Client: A loop glutamate, touched by both a tyrosine and a lysine of my nanobody, marks the site on this bacterial DUF4258 domain-containing protein.

The target: MDIFEEILARFKSGEYAVSDHAIIEGRKDGIDPKTIKKLEYVAINGKIIEEYPERKRILIYSEIEEDNLPVHIVVDYSDLEEPVIVTSYVPDSKYWIKYQIRKK

The starting nanobody: QVQLVESGGGLVQAGGSLRLSCAASGFDFEYFGMAWFRRAPGKEREFVAYINFNGRKTEYTDSVKGRFTISRDHAKNTVSLQMNSLRPEDTAVYYCAKLPYGPRGPYDYWGQGTRVTVSA

Consultant: That is target E82, numbering each chain sequentially rather than by an antibody scheme. Every structure and binding effect here is computed, not measured. Edited positions always belong to the binder, and the residues they touch to the target.

Client: K57 in CDR2 lies against E15 and E82, near R10, and forms a salt bridge with E81. Does K57D make a better binder?

Consultant: No, a far worse one is predicted, with no reliable pose. An aspartate is probably repelled by those target glutamates.

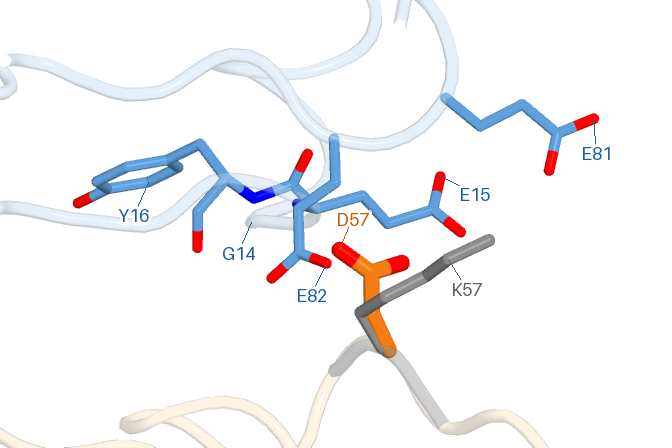
K57D overlaid on the earlier pose, with the old side chain gray, the new one orange, and target residues including E15, E81 and E82 blue. Throughout, dashed lines are the polar contacts of just the one model drawn; the discussion ignores those that don't recur across predictions.

Client: In CDR2, Y50 hydrogen-bonds to E82, N54 bonds to the G14 backbone, and R56 rests on G14. Is Y50A/N54G/R56S a weaker or stronger partner?

Consultant: Much weaker, the prediction suggests, and its placement is uncertain. Shortening these side chains presumably strips away their bonds, though no single edit can be blamed.

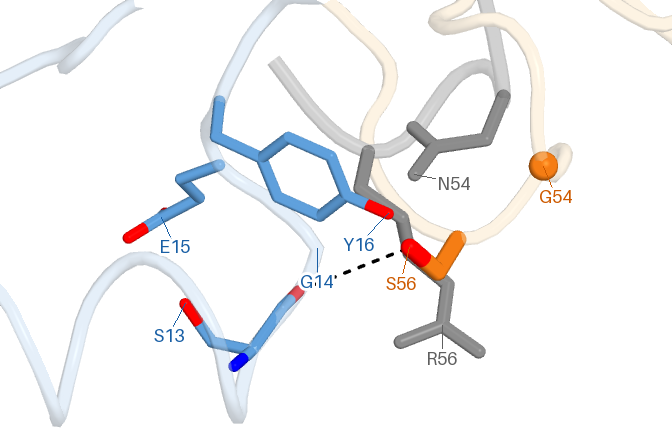
R56S and N54G beside target S13, G14, E15 and Y16.

Client: Y31 touches I23, R27 and I36, N52 bonds to the backbone of G14 and Y16, and D108 sits near the like-charged D20. Before I order Y31V/N52D/D108S, does it hurt binding?

Consultant: Yes, predicted binding suffers badly, and no dependable pose emerges. Any relief of repulsion at D20 seems outweighed by lost packing or disturbed backbone bonds.

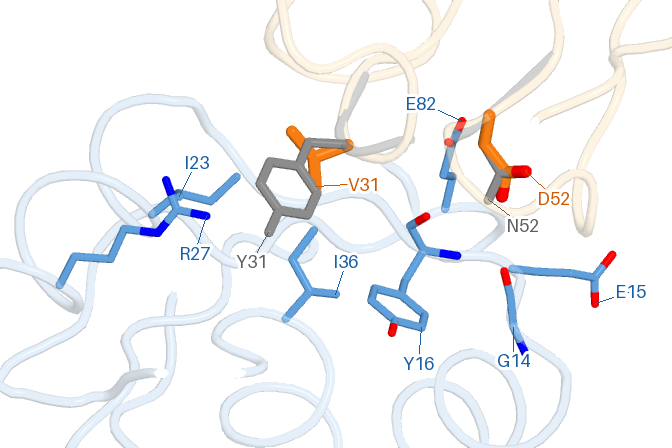
Y31V and N52D overlaid on the earlier pose, near target G14, Y16, I23, R27 and I36.

Client: Y31, in CDR1, also hydrogen-bonds to R27 on that helical patch. My claim is that Y31L and the incumbent bind about equally. True or false?

Consultant: False; the variant is predicted to bind better and becomes the incumbent. Leucine gives up R27 but keeps I23 and I36. An aliphatic side chain may suit those isoleucines well enough to outweigh the lost bond.

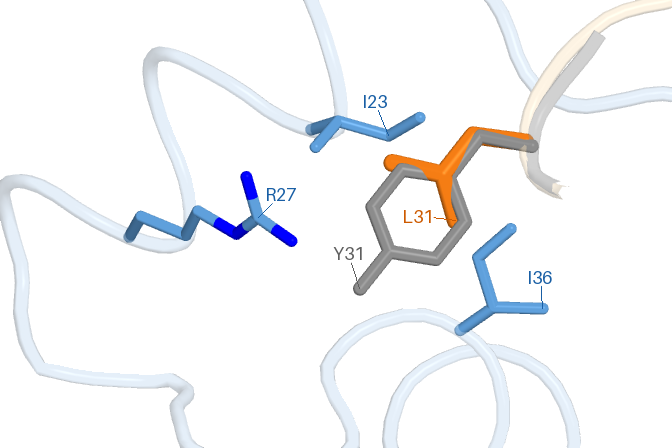
Y31L among target I23, R27 and I36.

Client: N52 bonds to the backbone at G14 and Y16. Does N52L reduce affinity?

Consultant: Yes, it sharply reduces predicted affinity, leaving no clear pose. Leucine is similar in size but its side chain cannot hydrogen-bond, which likely leaves the target backbone unsatisfied.

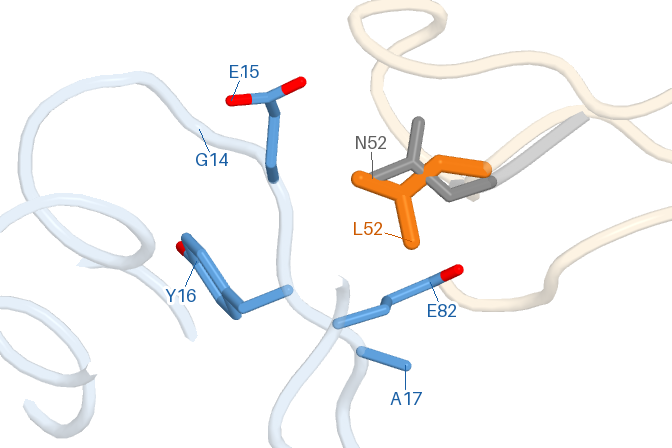
N52L overlaid on the earlier pose, beside target G14 through A17.

Client: Histidine could offer polar groups to that same backbone. Does N52H leave binding unchanged?

Consultant: No, computed binding drops steeply, again without a settled pose. Polarity alone seems insufficient; the site probably needs the size and geometry of asparagine's amide.

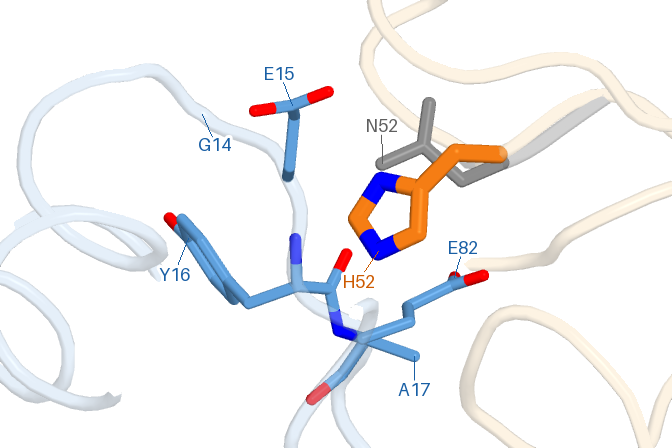
N52H overlaid on the earlier pose, beside target G14 through A17.

Client: F53 in CDR2 nestles against Y16, A17 and I36. Does F53R make a better binder?

Consultant: No, a much worse one in the model, with no trustworthy placement. Arginine likely brings an unwelcome charge to a largely hydrophobic patch.

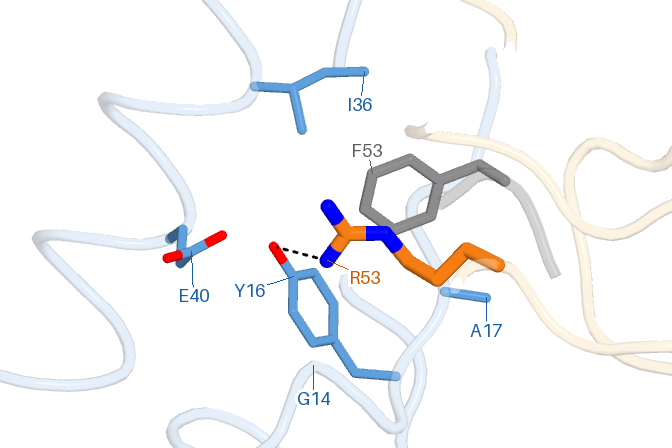
F53R with target Y16, A17, I36 and E40.

Client: P103 in CDR3 leans on E82. Is the P103R candidate a weaker or stronger partner?

Consultant: Far stronger, by prediction, so it joins Y31L in the incumbent. Arginine forms salt bridges with D79 and E81, lies along E81 and E82, and makes a backbone hydrogen bond with E82. It plausibly complements this acidic loop in both charge and shape. Binder Y101 also gains a bond to target D76 and contact with V84, while binder K57 leaves E82.

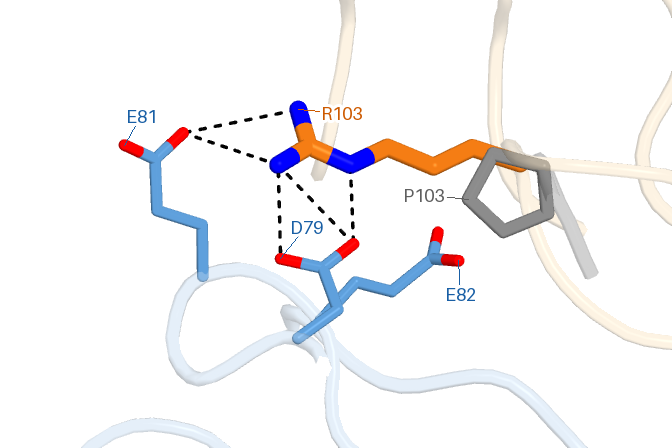
P103R beside target D79, E81 and E82.

Client: F32 in CDR1 rests against D20. Before F32Y goes on the order sheet, does it hurt binding?

Consultant: No, it's predicted to be essentially neutral, so the incumbent stays. Tyrosine adds a hydrogen bond to D20, while binder F53 loses contact with A17. The new bond may merely replace one with water.

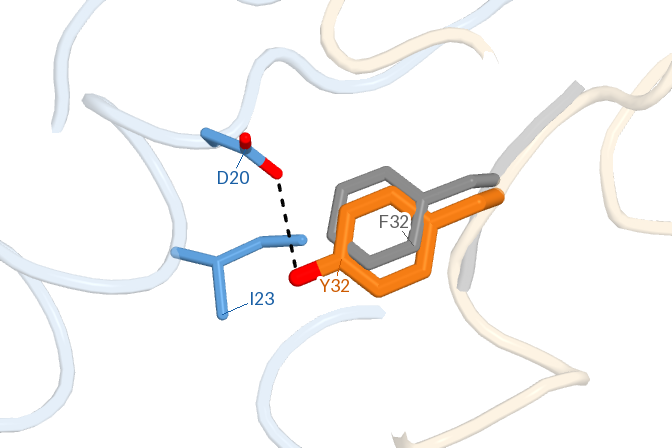
F32Y beside target D20 and I23.

Client: R56 touches G14, K98 in CDR3 has no steady partner, and R103 engages the acidic loop. I claim R56G/K98I/R103N binds about as well as the incumbent. True or false?

Consultant: False; it is expected to bind far worse, and its pose is unresolved. Losing the R103 salt bridges is a plausible cause, but the other edits may contribute.

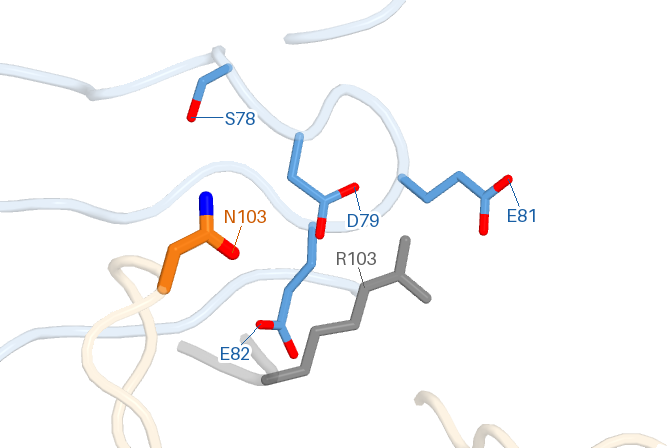
R103N overlaid on the earlier pose, near target S78, D79, E81 and E82.

Client: D28 in CDR1 pairs with R27, P100 in CDR3 meets D20 through packing and a backbone-to-backbone bond, and R103 bridges D79 and E81. Does D28F/P100Y/R103K reduce affinity?

Consultant: Yes, modelled affinity falls greatly. F28 has no steady contact, Y100 only grazes D20, and K103 keeps just the D79 salt bridge. All three positions lose something, so the cost may be shared.

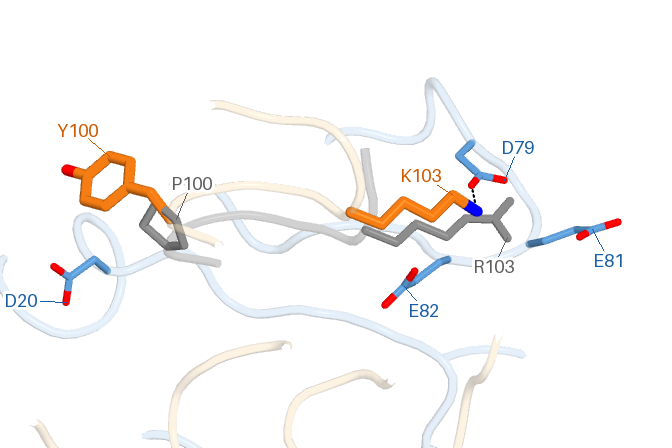
R103K and P100Y with target D20, D79, E81 and E82.

Client: L31 touches I23 and I36, F53 touches Y16, A17 and I36, and R56 touches G14. Does L31Y/F53P/R56K leave binding unchanged?

Consultant: No, predicted binding goes far down, with no convincing pose. It undoes a helpful edit, and proline both removes an aromatic ring and may distort CDR2.

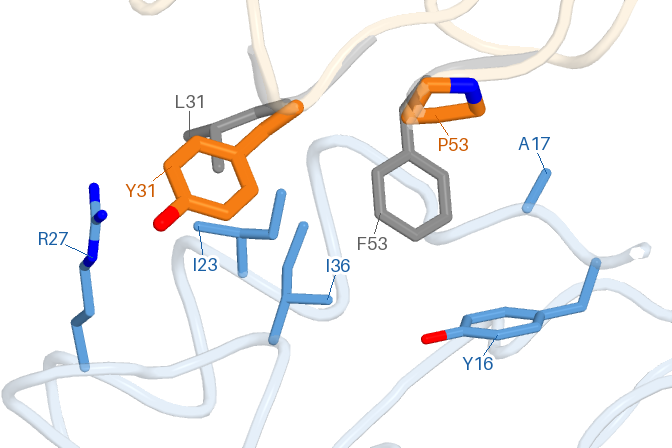
L31Y and F53P overlaid on the earlier pose, near target Y16, A17, I23, R27 and I36.

Client: K57 touches E15 and pairs with E81 near R10, L99 in CDR3 has no steady contact, and P100 meets D20. Does K57L/L99A/P100K make a better binder?

Consultant: Yes, the prediction says it does, and all three edits enter the incumbent. L57 lies against E15 and E82, A99 still has no steady partner, and K100 only brushes S19 and D20. Removing a positive charge near target R10 may help. Yet the K57 salt bridge and the binder's bonds to D20 and D76 disappear, so the contacts don't readily explain the gain, and no one edit earns the credit.

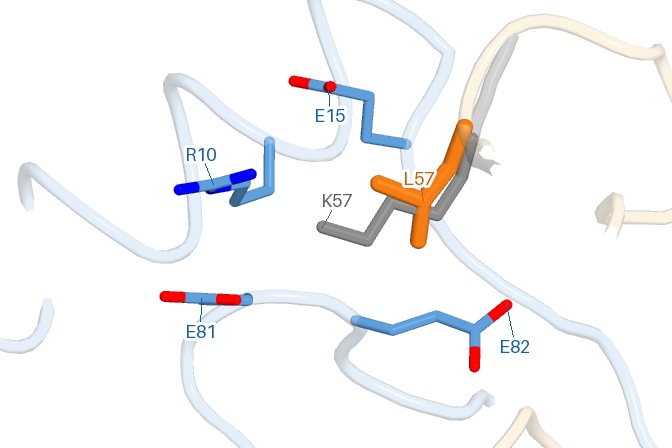
K57L among target R10, E15, E81 and E82.

Client: Y50 both touches and hydrogen-bonds to E82. Is Y50F a weaker or stronger partner?

Consultant: Far weaker, it appears from the model, which cannot place it reliably. Only the hydroxyl is removed, suggesting that its bond to E82 is an anchor.

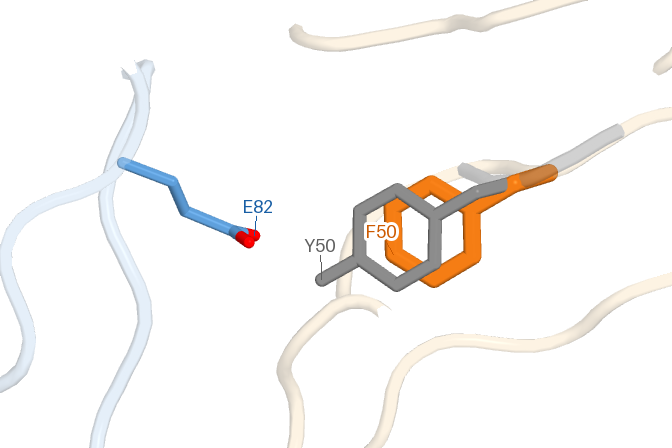
Y50F beside target E82.

Client: R103 contacts D79, E81 and E82. Before I order the reversion R103P, does it hurt binding?

Consultant: Yes, computed binding suffers heavily, and no firm pose remains. Proline can neither form salt bridges nor donate a backbone hydrogen bond, which probably explains the loss.

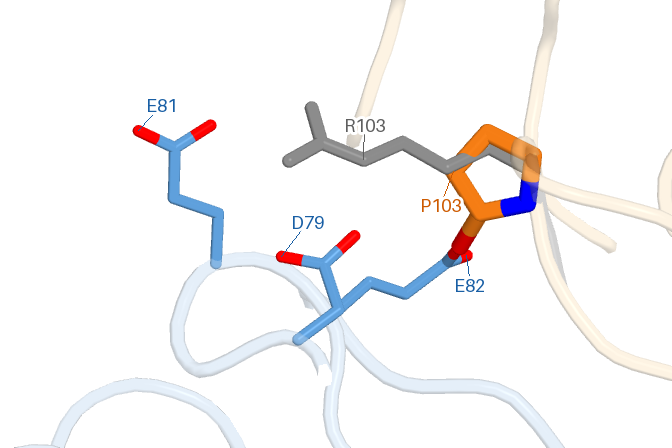
R103P beside target D79, E81 and E82.

Client: R103I puts a branched hydrophobic residue where arginine meets that loop. I claim it binds about as well as the incumbent. True or false?

Consultant: False; it is predicted to bind far worse, with its placement in doubt. Nonpolar bulk apparently cannot replace a long, charged side chain among carboxylates.

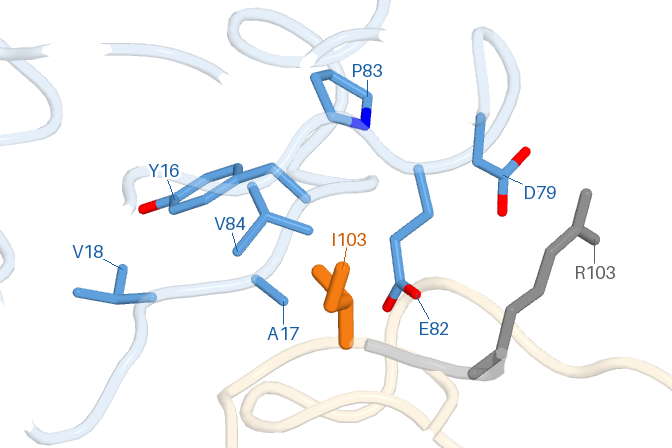
R103I overlaid on the earlier pose, with target residues including A17, D79, E82 and V84.

Client: F53 now touches Y16 and I36, Y101 in CDR3 rests on S19, and R103 holds the acidic loop. Does F53M/Y101F/R103Y reduce affinity?

Consultant: Yes, it greatly reduces predicted affinity. M53 touches Y16 and A17 but loses I36, F101 only skims V18, S19 and D20, and Y103 sits against S19 and V84 instead of the acids. The lost salt bridges likely matter, though this candidate doesn't isolate them.

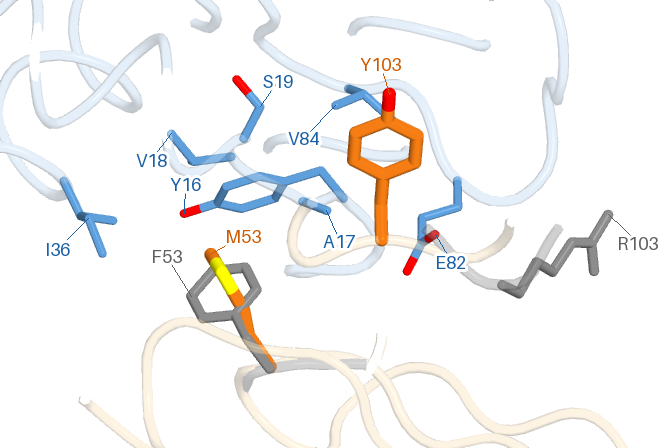
R103Y and F53M near target Y16, A17, S19, I36 and V84, with the old binder overlaid on the new pose.

Client: R56 lies against G14. Does R56K alone leave binding unchanged?

Consultant: Yes, about unchanged in the prediction, so the incumbent keeps arginine. Lysine touches G14 too, suggesting that either long side chain can supply this contact.

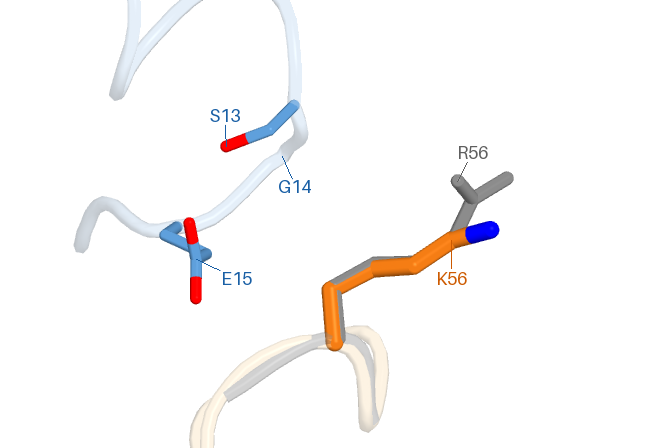
R56K beside target S13, G14 and E15.

Client: Y101 rests on S19. Does Y101I make a better binder?

Consultant: No, its predicted binding is hardly different, and the edit is not kept. Isoleucine touches V84 instead, perhaps trading one modest contact for another.

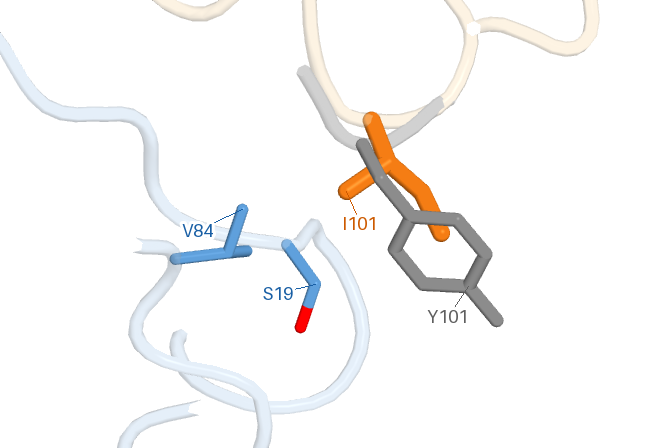
Y101I with target S19 and V84.

Client: Which design comes out best overall?

Consultant: The incumbent, Y31L/K57L/L99A/P100K/P103R. It is predicted to bind far better than the starting nanobody, with a confidently modelled interface.

Its sequence: QVQLVESGGGLVQAGGSLRLSCAASGFDFELFGMAWFRRAPGKEREFVAYINFNGRLTEYTDSVKGRFTISRDHAKNTVSLQMNSLRPEDTAVYYCAKAKYGRRGPYDYWGQGTRVTVSA

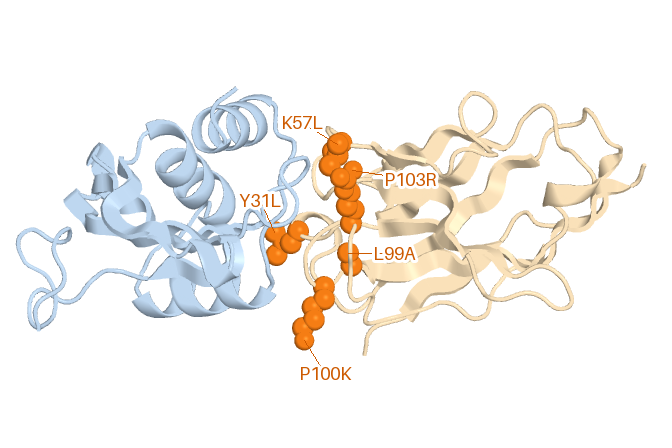
The final complex, with the target pale blue, the binder pale orange, and side chains that differ from the start as orange spheres.

Client: So what does this target want from a binder?

Consultant: At the target's acidic loop, the predictions favor arginine at binder position 103, reaching D79, E81 and E82, and tyrosine at 50, with its hydroxyl on E82. Binder R104 also pairs with D79, though no candidate tests it. Along the target backbone at G14 and Y16, they favor asparagine at 52, accompanied by binder N54. Against target Y16, I23 and I36, they favor hydrophobic side chains: leucine at 31 and phenylalanine at 53.

Binder positions 32, 56 and 101 tolerate tyrosine, lysine and isoleucine respectively, without predicted gain. The predictions argue against an acid at 57, arginine at 53, and replacing Y50, N52 or R103. They also favor judging each hydrogen bond in its setting: adding a hydroxyl at 32 changes little, while removing the one at 50 costs a great deal.